Side-chain swaps in a minibinder against a Lacticaseibacillus DUF2187 protein

The target is a DUF2187 domain-containing protein from Lacticaseibacillus, possibly a single domain of it: MAKITVQPGDVLTAKVHEDMKKQFKGKVMKNYEHAAMLEITEFDAATDGPNIPELNGRIVVSLKNVRAVNGKRVAKGDEVVPVPTEEPETPMRKRA

The starting binder has 90 residues: SKSISSKEMIKFAKDFYNKYKNEKPDRKDPEARRLNKKAMATLIKLIKIMPLKVANKFIEVVLDLKEKGQYKVVYKFVKEAKEKLEKANQ

The two are predicted to dock like this:
């Protein structure tokens, strides 16, 4: 069992249940604790092409659904984890 | 000027999840599937402006509800979160 790190700029191959019918690739825009926000970069156009405008070209995926990181396949039992990100806590909206 | 705290948004997400976590799955319902897609686009807009720990909690709730196939509940969650944030900006 290995831990495979992901960080912004990495290209993930993912398979999800509903939002995309086929396996696709996306570039990590932002890490979360157990998920990544991806910009979708490769997809089955015939099957998933209509989904791209509906999703505005972006998708949040569980890291459990990642099949490869930068072309390196995730083996059964491996864990995909984010590189830790420091971000100061901010109120969701601020108004003067 | 007023904002909503991270603590309040996390409490909202936890309370919502506890209230709706056992609703019947609807993943095969075409309307539920349509609402789920709308919710995903909206979720991305919301989490981009959230502190990281709030975004993590929201994503956790959404992904768990999606795994359970509760797509109308996902839509309701995101819609109520958006309304709550909009009200806090008044």
């Amino acid at each position: 069992m290995a831990k495979i790190t992901v960080q912004p700029g990495d290209v993930l191959t993912a398979k999800v249940h509903e939002d995309m019918k086929k396996q696709f690739k996306g570039k990590v825009m932002k890490n979360y604790e157990h998920a990544a926000m991806l910009e979708i970069t490769e997809f089955d156009a015939a099957t998933d092409g209509p989904n791209i405008p509906e999703l505005n070209g972006r998708i949040v995926v569980s890291l459990k659904n990642v099949r490869a990181v930068n072309g390196k396949r995730v083996a059964k039992g491996d864990e995909v984890v984010p590189v830790p990100t420091e971000e100061p806590e901010t109120p969701m909206r601020k108004r003067a | 000027s007023k904002s909503i705290s991270s603590k309040e948004m996390i409490k909202f997400a936890k309370d919502f999840y506890n209230k709706y976590k056992n609703e019947k799955p609807d993943r095969k319902d075409p309307e539920a599937r349509r609402l789920n897609k709308k919710a995903m686009a909206t979720l991305i807009k919301l989490i981009k402006i959230m502190p990281l720990k709030v975004a993590n909690k929201f994503i956790e709730v959404v992904l768990d509800l999606k795994e359970k196939g509760q797509y109308k509940v996902v839509y309701k969650f995101v819609k109520e979160a958006k309304e709550k944030l909009e009200k806090a900006n008044q």

The target site centres on strands bearing Ala35, Met37 and Arg58 through Ser62. Around them lie loops carrying Glu18, Asp19, Tyr32 and Glu33, and helical residues Asn51, Glu54 and Leu55. The binder meets this mix of nonpolar and acidic surface mainly with helices 2 and 3. All structures and binding effects described here are computed, not measured. Each variant is made from the current lead, the best design so far, and compared with it.

1. S5K+N56R is predicted to be very harmful, and the variant has no reliable pose. Binder Ser5 makes no steady target contact, but Asn56 on binder helix 3 rests against target Glu33 and hydrogen-bonds to its backbone. Arginine may be too long to keep that bond, although the two swaps cannot be separated.

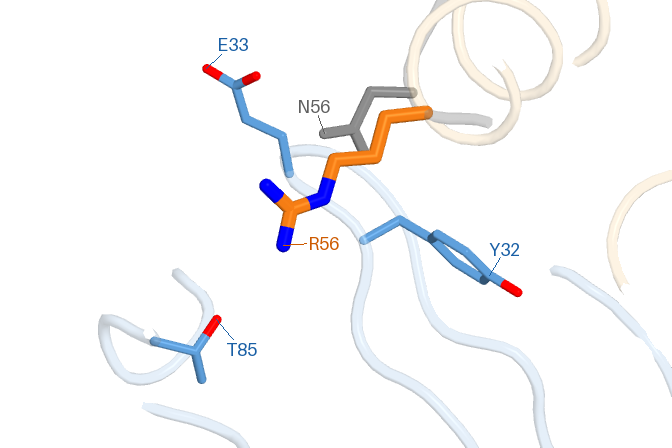
N56R near target Tyr32, Glu33 and Thr85, with the old side chain gray, the new one orange and target residues blue. Throughout, dashed lines are the polar contacts of just the one model drawn; only those that persist from model to model count as bonds in the text.

2. I44K+A55V comes out far behind in the prediction, again without a trustworthy pose. Ile44 on binder helix 2 sits against target Met37, Arg58, Ile59 and Val60, so lysine would push a charge into a largely nonpolar patch beside an arginine. Valine in place of binder Ala55 could also crowd target Tyr32.

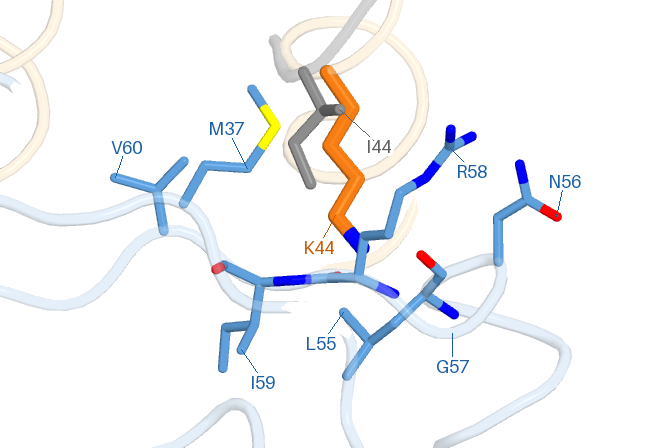
I44K laid onto the earlier pose, among target Met37, Arg58, Ile59 and Val60.

3. I44V+K66L is expected to hurt badly, and the binder's placement becomes uncertain. Valine offers the target's Met37 and Val60 patch one carbon less than isoleucine. On binder helix 3, leucine cannot replace the salt bridge from Lys66 to target Asp19. Either loss could matter.

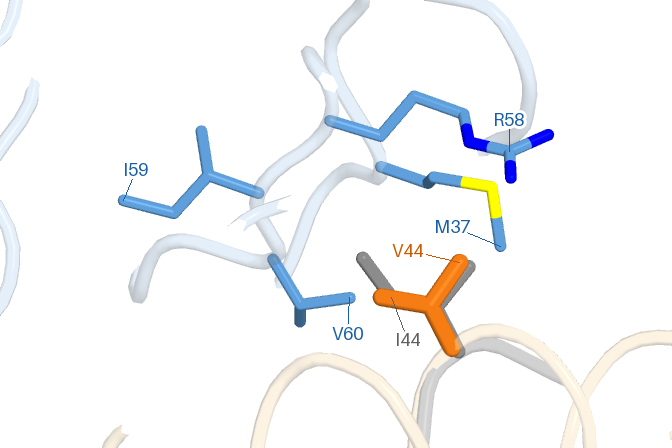
I44V laid onto the earlier pose, beside target Met37, Arg58, Ile59 and Val60.

4. M9Y+I47L+K48Q is predicted to be helpful and becomes the current lead. On binder helix 2, Leu47 keeps isoleucine's contacts with target Tyr32 and Met37. Binder Gln48 still touches target Met37 but removes a positive charge close to target Arg58, while binder position 9 stays off the interface. Relief of repulsion is a plausible cause, though no swap is isolated.

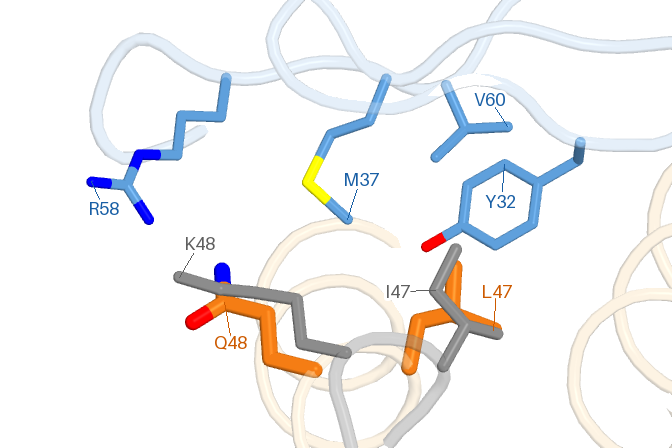
I47L and K48Q with target Tyr32, Met37, Arg58 and Val60.

5. M40A+L47Y+L63A is far inferior by the score. Binder Tyr47 keeps target Met37 but trades Tyr32 for Val60, which binder Ile44 no longer reaches, suggesting that the ring displaces its neighbour. Binder Ala63 gives up leucine's contact with target Ser62. Binder position 40 only grazes target Asp19 and Leu55, before and after.

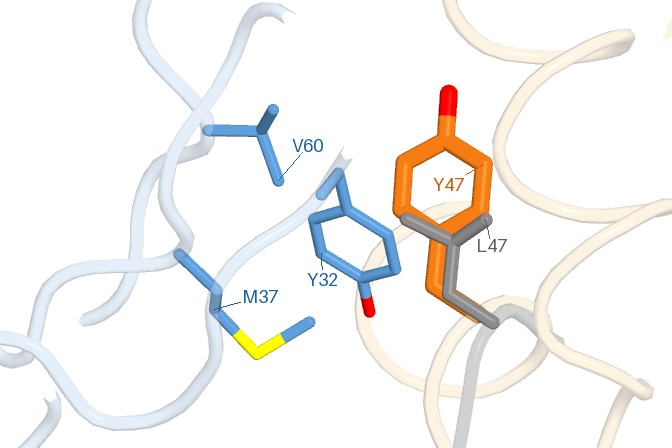
L47Y with target Tyr32, Met37 and Val60.

6. R27H+I59K is predicted to be strongly harmful, leaving no dependable pose. Binder Arg27 lies in a loop with no steady target contact, whereas Ile59 on binder helix 3 nestles against target Tyr32 and Val60. Burying a lysine there is the likelier problem.

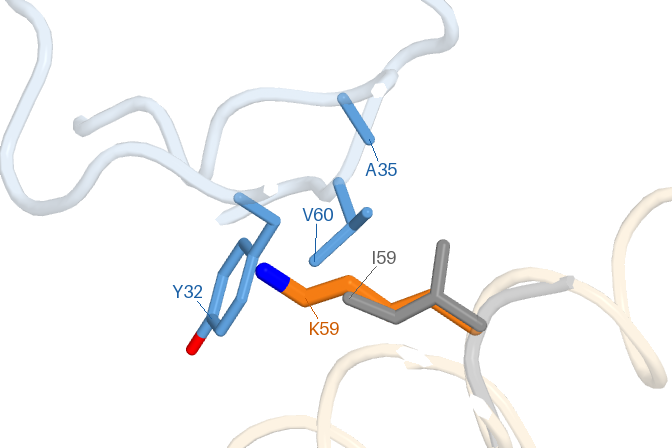
I59K laid onto the earlier pose, near target Tyr32, Ala35 and Val60.

7. R27V is predicted to be harmless but brings no gain, so the current lead stays. Neither side chain engages the target steadily from this binder loop. That tolerance supports the suspicion that I59K causes the previous loss.

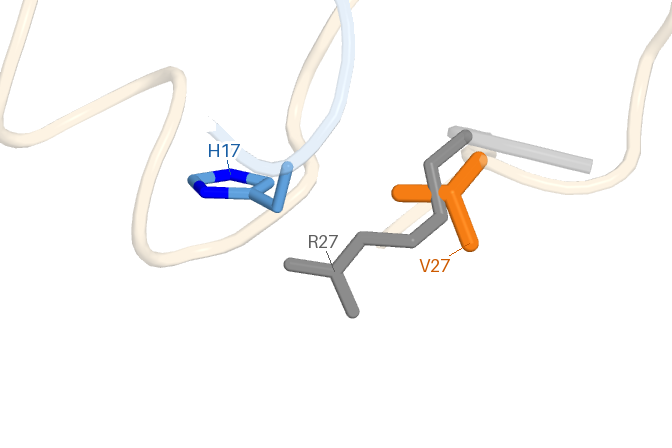
R27V near target His17.

8. K45D comes out ahead in the prediction and is carried forward. Lys45 on binder helix 2 just brushes target Asn56, and aspartate makes no steady contact in this model, so direct contacts do not explain the gain. Reversing the charge may suit the neighbourhood of target Arg58.

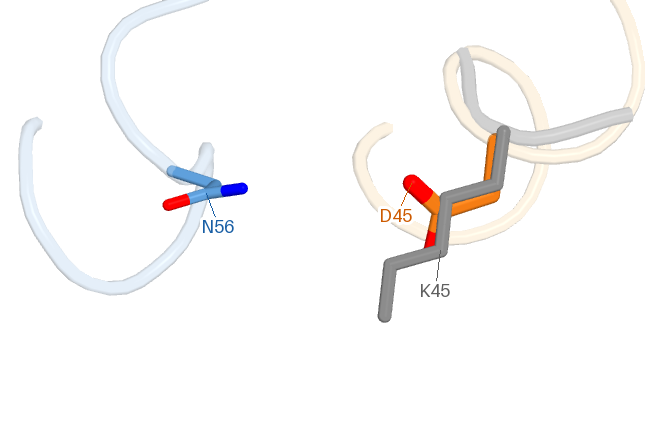
K45D near target Asn56.

9. N56I+K66Y is expected to hurt severely, and no convincing pose emerges. In the current lead, binder Asn56 touches target Tyr32 and hydrogen-bonds to the backbone of Glu33, while binder Lys66 pairs with target Asp19. Isoleucine cannot make that hydrogen bond and tyrosine lacks the charge, so polar links on both sides of the site are probably lost together.

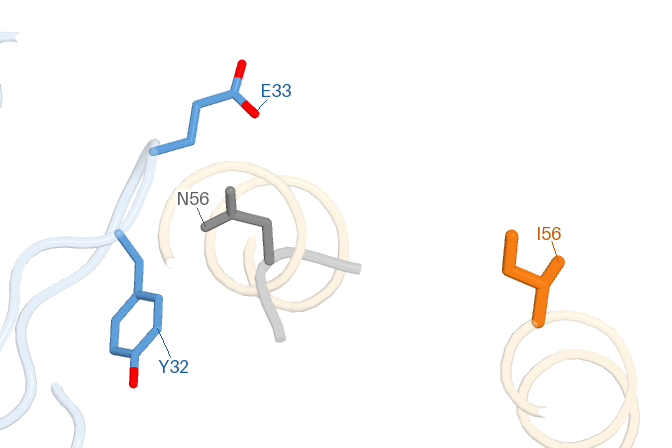
N56I laid onto the earlier pose, beside target Tyr32 and Glu33.

10. L52R falls far behind in the prediction. Leu52 on binder helix 3 lies against the ring of target Tyr32, but arginine touches target Thr85 instead. This lone swap suggests that nonpolar cover for Tyr32 is important and that a long charged side chain cannot supply it.

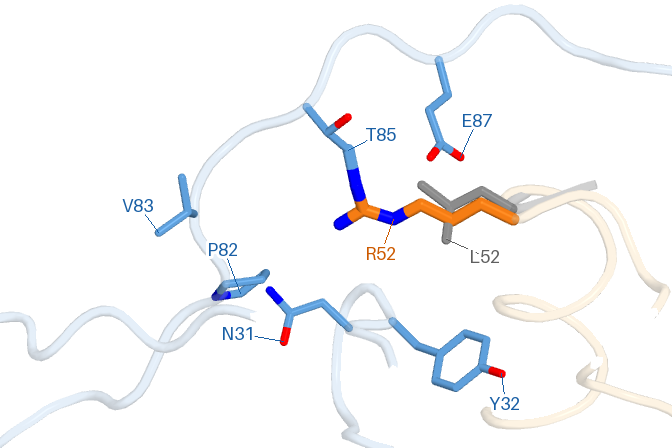
L52R with the old binder laid onto the new pose, near target Tyr32, Val83, Thr85 and Glu87.

11. M40V+K66V is predicted to be very harmful, with the pose left unresolved. Met40 on binder helix 2 only skims target Asp19 and Leu55, whereas replacing binder Lys66 again removes the charge that pairs with Asp19. That is the more obvious loss, though valine is also a poor helix former at either position.

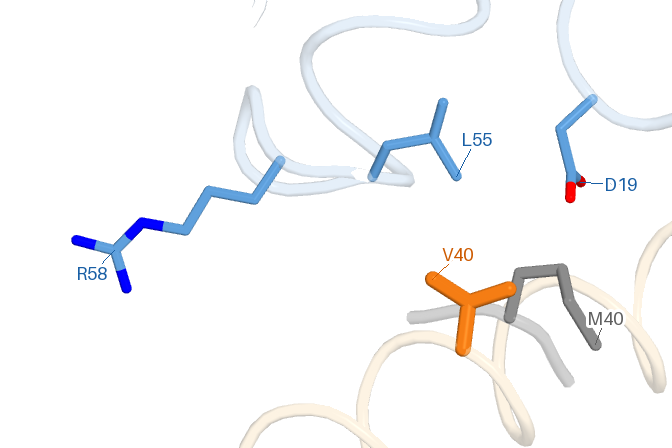
M40V near target Asp19, Leu55 and Arg58.

12. K37R+L47Y is inferior by the score, and the pose shifts. On binder helix 2, Arg37 keeps lysine's salt bridge to target Glu54 but touches Asn51 without the former hydrogen bond. Binder Tyr47 adds target Val60 to its Met37 contact, and binder Met40 settles against target Leu55. The bulky ring may force the shift, so this variant says little about arginine alone.

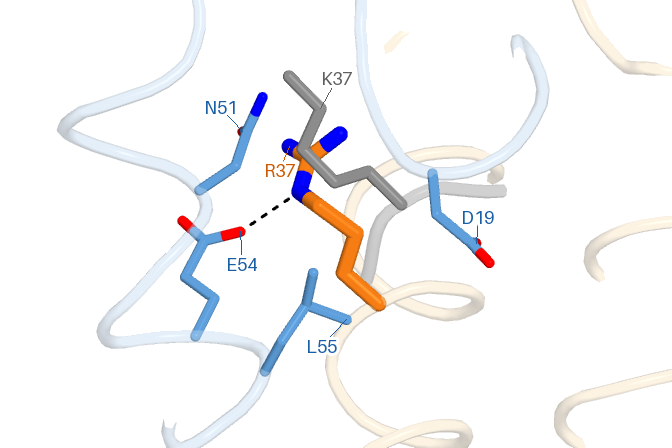
K37R with target Asp19, Asn51, Glu54 and Leu55.

13. M40L+Q48I+Y71E comes out about level in the prediction and is not kept. Binder Leu40 gains a firmer contact with target Leu55, and binder Ile48 touches target Met37 as glutamine does. On binder helix 4, Glu71 replaces tyrosine's contact with target Glu18 by a like charge, and binder Asn36 loses its hydrogen bond to target Asp19. Gains and losses may cancel.

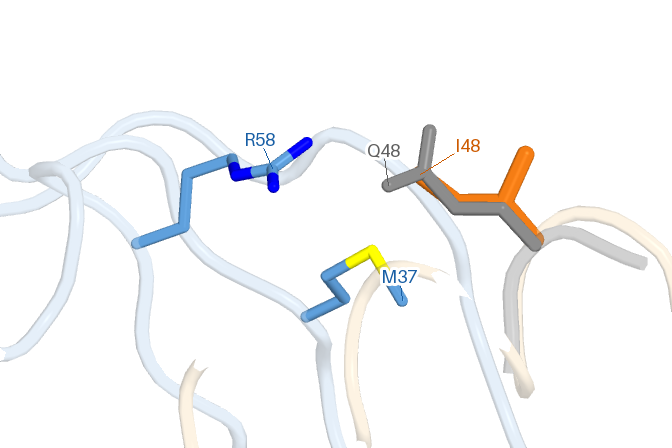
Q48I beside target Met37 and Arg58.

14. R33T+L47F is expected to hurt. In the current lead, Arg33 on binder helix 2 forms a salt bridge with target Glu18, which threonine scarcely reaches. Binder Phe47, like tyrosine before it, contacts target Val60 as well as Met37. The lost charge pair, the larger ring or both could be responsible.

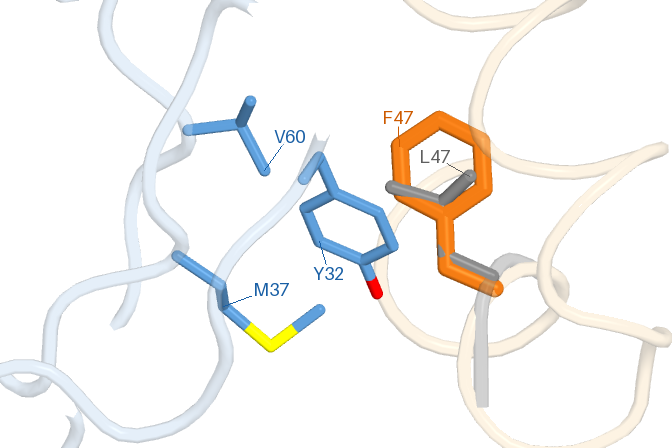
L47F with target Tyr32, Met37 and Val60.

15. M40Q+I44L+M50Q comes out behind in the prediction. Binder Gln40 gains a hydrogen bond to target Asp19 and contacts with target Leu55 and Ile59. Binder Leu44 keeps all of isoleucine's partners, binder Leu47 regains a contact with target Tyr32, and binder loop position 50 stays clear of the target. These contacts do not explain the loss; burying a polar amide or reshaping position 44 might.

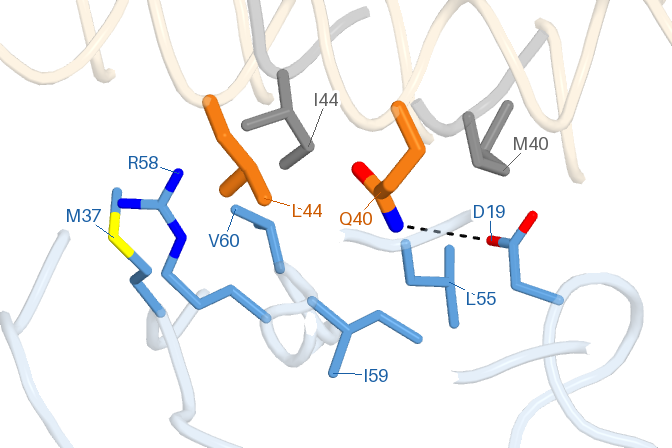
I44L and M40Q among target Asp19, Met37, Leu55, Arg58, Ile59 and Val60.

16. A55L+N56L+Y71S is predicted to be harmful. Both new binder leucines touch target Tyr32, but binder Leu52 loses that ring, perhaps through crowding, and the hydrogen bond to the target's Glu33 backbone disappears. Binder Ser71 lets go of target Glu18. Elsewhere, binder Asn36 switches its hydrogen bond from target Asp19 to Glu18, binder Arg27 pairs with Glu18, and binder Lys37 reaches Asp19, apparently without making up the difference.

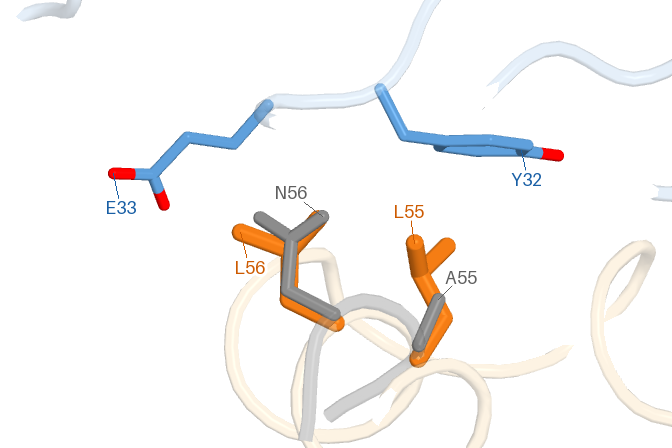
N56L and A55L beside target Tyr32 and Glu33.

17. K37R+E67K is superior by the score and becomes the current lead. Binder Arg37 now keeps both the hydrogen bond to target Asn51 and the salt bridge to Glu54, while also lying against target Asp19 and Leu55. Binder Asn36 gains a hydrogen bond to the target's Glu18 backbone, and binder Met40 meets target Leu55 and Ile59. Lys67 on binder helix 3 only grazes Glu18, but its charge may suit this acidic loop. Arginine's broad guanidinium group seems to fit better here than alongside L47Y, though the credit cannot be divided.

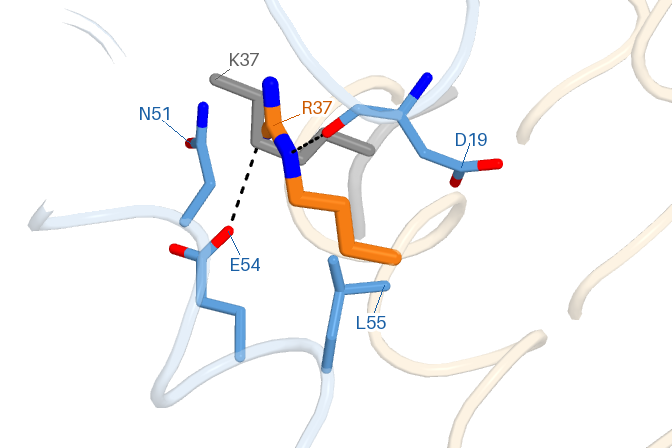
K37R with target Asp19, Asn51, Glu54 and Leu55.

18. L47F+K66Q is expected to hurt greatly, and the model finds no reliable pose. Phenylalanine enlarges the binder side chain that fits against target Tyr32 and Met37. Neutral glutamine replaces binder Lys66, which touches target Glu18 and pairs with Asp19. Since L47F accompanies a smaller loss in variant 14, the missing charge probably contributes.

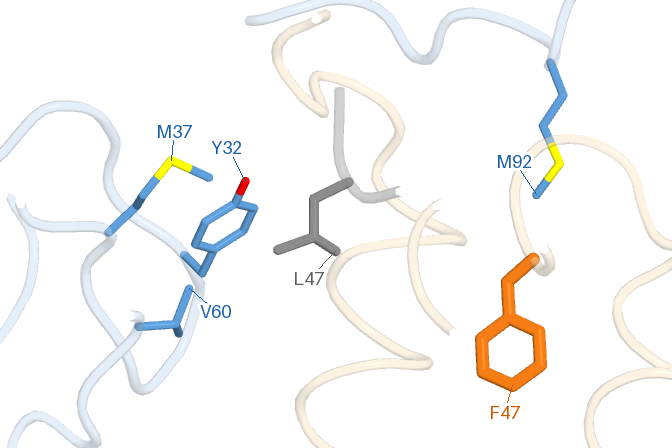
L47F laid onto the earlier pose, near target Tyr32, Met37, Val60 and Met92.

19. Y9I is predicted to be neutral, and Tyr9 stays. This position on binder helix 1 has no steady target contact with either side chain, which hints that M9Y contributes little to variant 4.

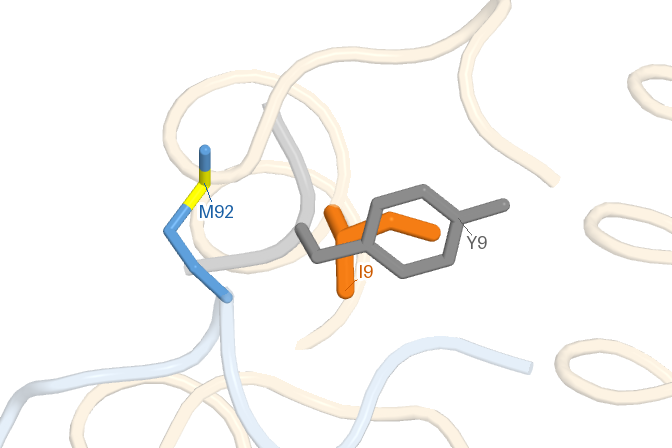
Y9I near target Met92.

The best design overall is variant 17, which carries M9Y+K37R+K45D+I47L+K48Q+E67K and comes out far ahead of the start in the prediction: SKSISSKEYIKFAKDFYNKYKNEKPDRKDPEARRLNRKAMATLIDLLQIMPLKVANKFIEVVLDLKKKGQYKVVYKFVKEAKEKLEKANQ

Its interface is modelled with confidence. In this model binder Asp45 forms a salt bridge with target Arg58, which supports the charge explanation offered for variant 8.

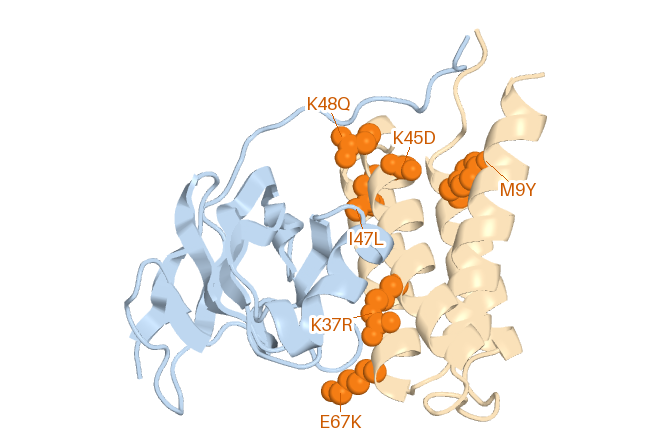
The whole final complex, with the target pale blue, the binder pale orange and side chains that differ from the start as orange spheres.

Against this target, the predictions favor a nonpolar centre built from moderately sized side chains. Binder Ile44 covers target Met37, Arg58, Ile59 and Val60, with binder Met40 beside it on target Leu55. Binder Leu47, Leu52, Ala55 and Ile59 surround target Tyr32, while binder Leu63 meets target Ser62 and binder Tyr71 meets target Glu18.

Around that centre, the predictions favor complementary charges and hydrogen bonds. Positive binder residues face the target's acids, Arg37 at Glu54 and Lys66 at Asp19. Near target Arg58, the binder does better with acidic Asp45 and an uncharged residue at 48. Binder Asn36 bonds to target Glu18 and Asp19, and binder Asn56 to the backbone of target Glu33.

The swaps to avoid are those that put a positive charge at binder position 44, 52 or 59, place an aromatic ring at 47, or replace Asn56 or Lys66. Every such variant is predicted to be worse, although only L52R is tested alone. Binder positions 9 and 27 appear more forgiving, and added contacts do not by themselves promise a better predicted binder.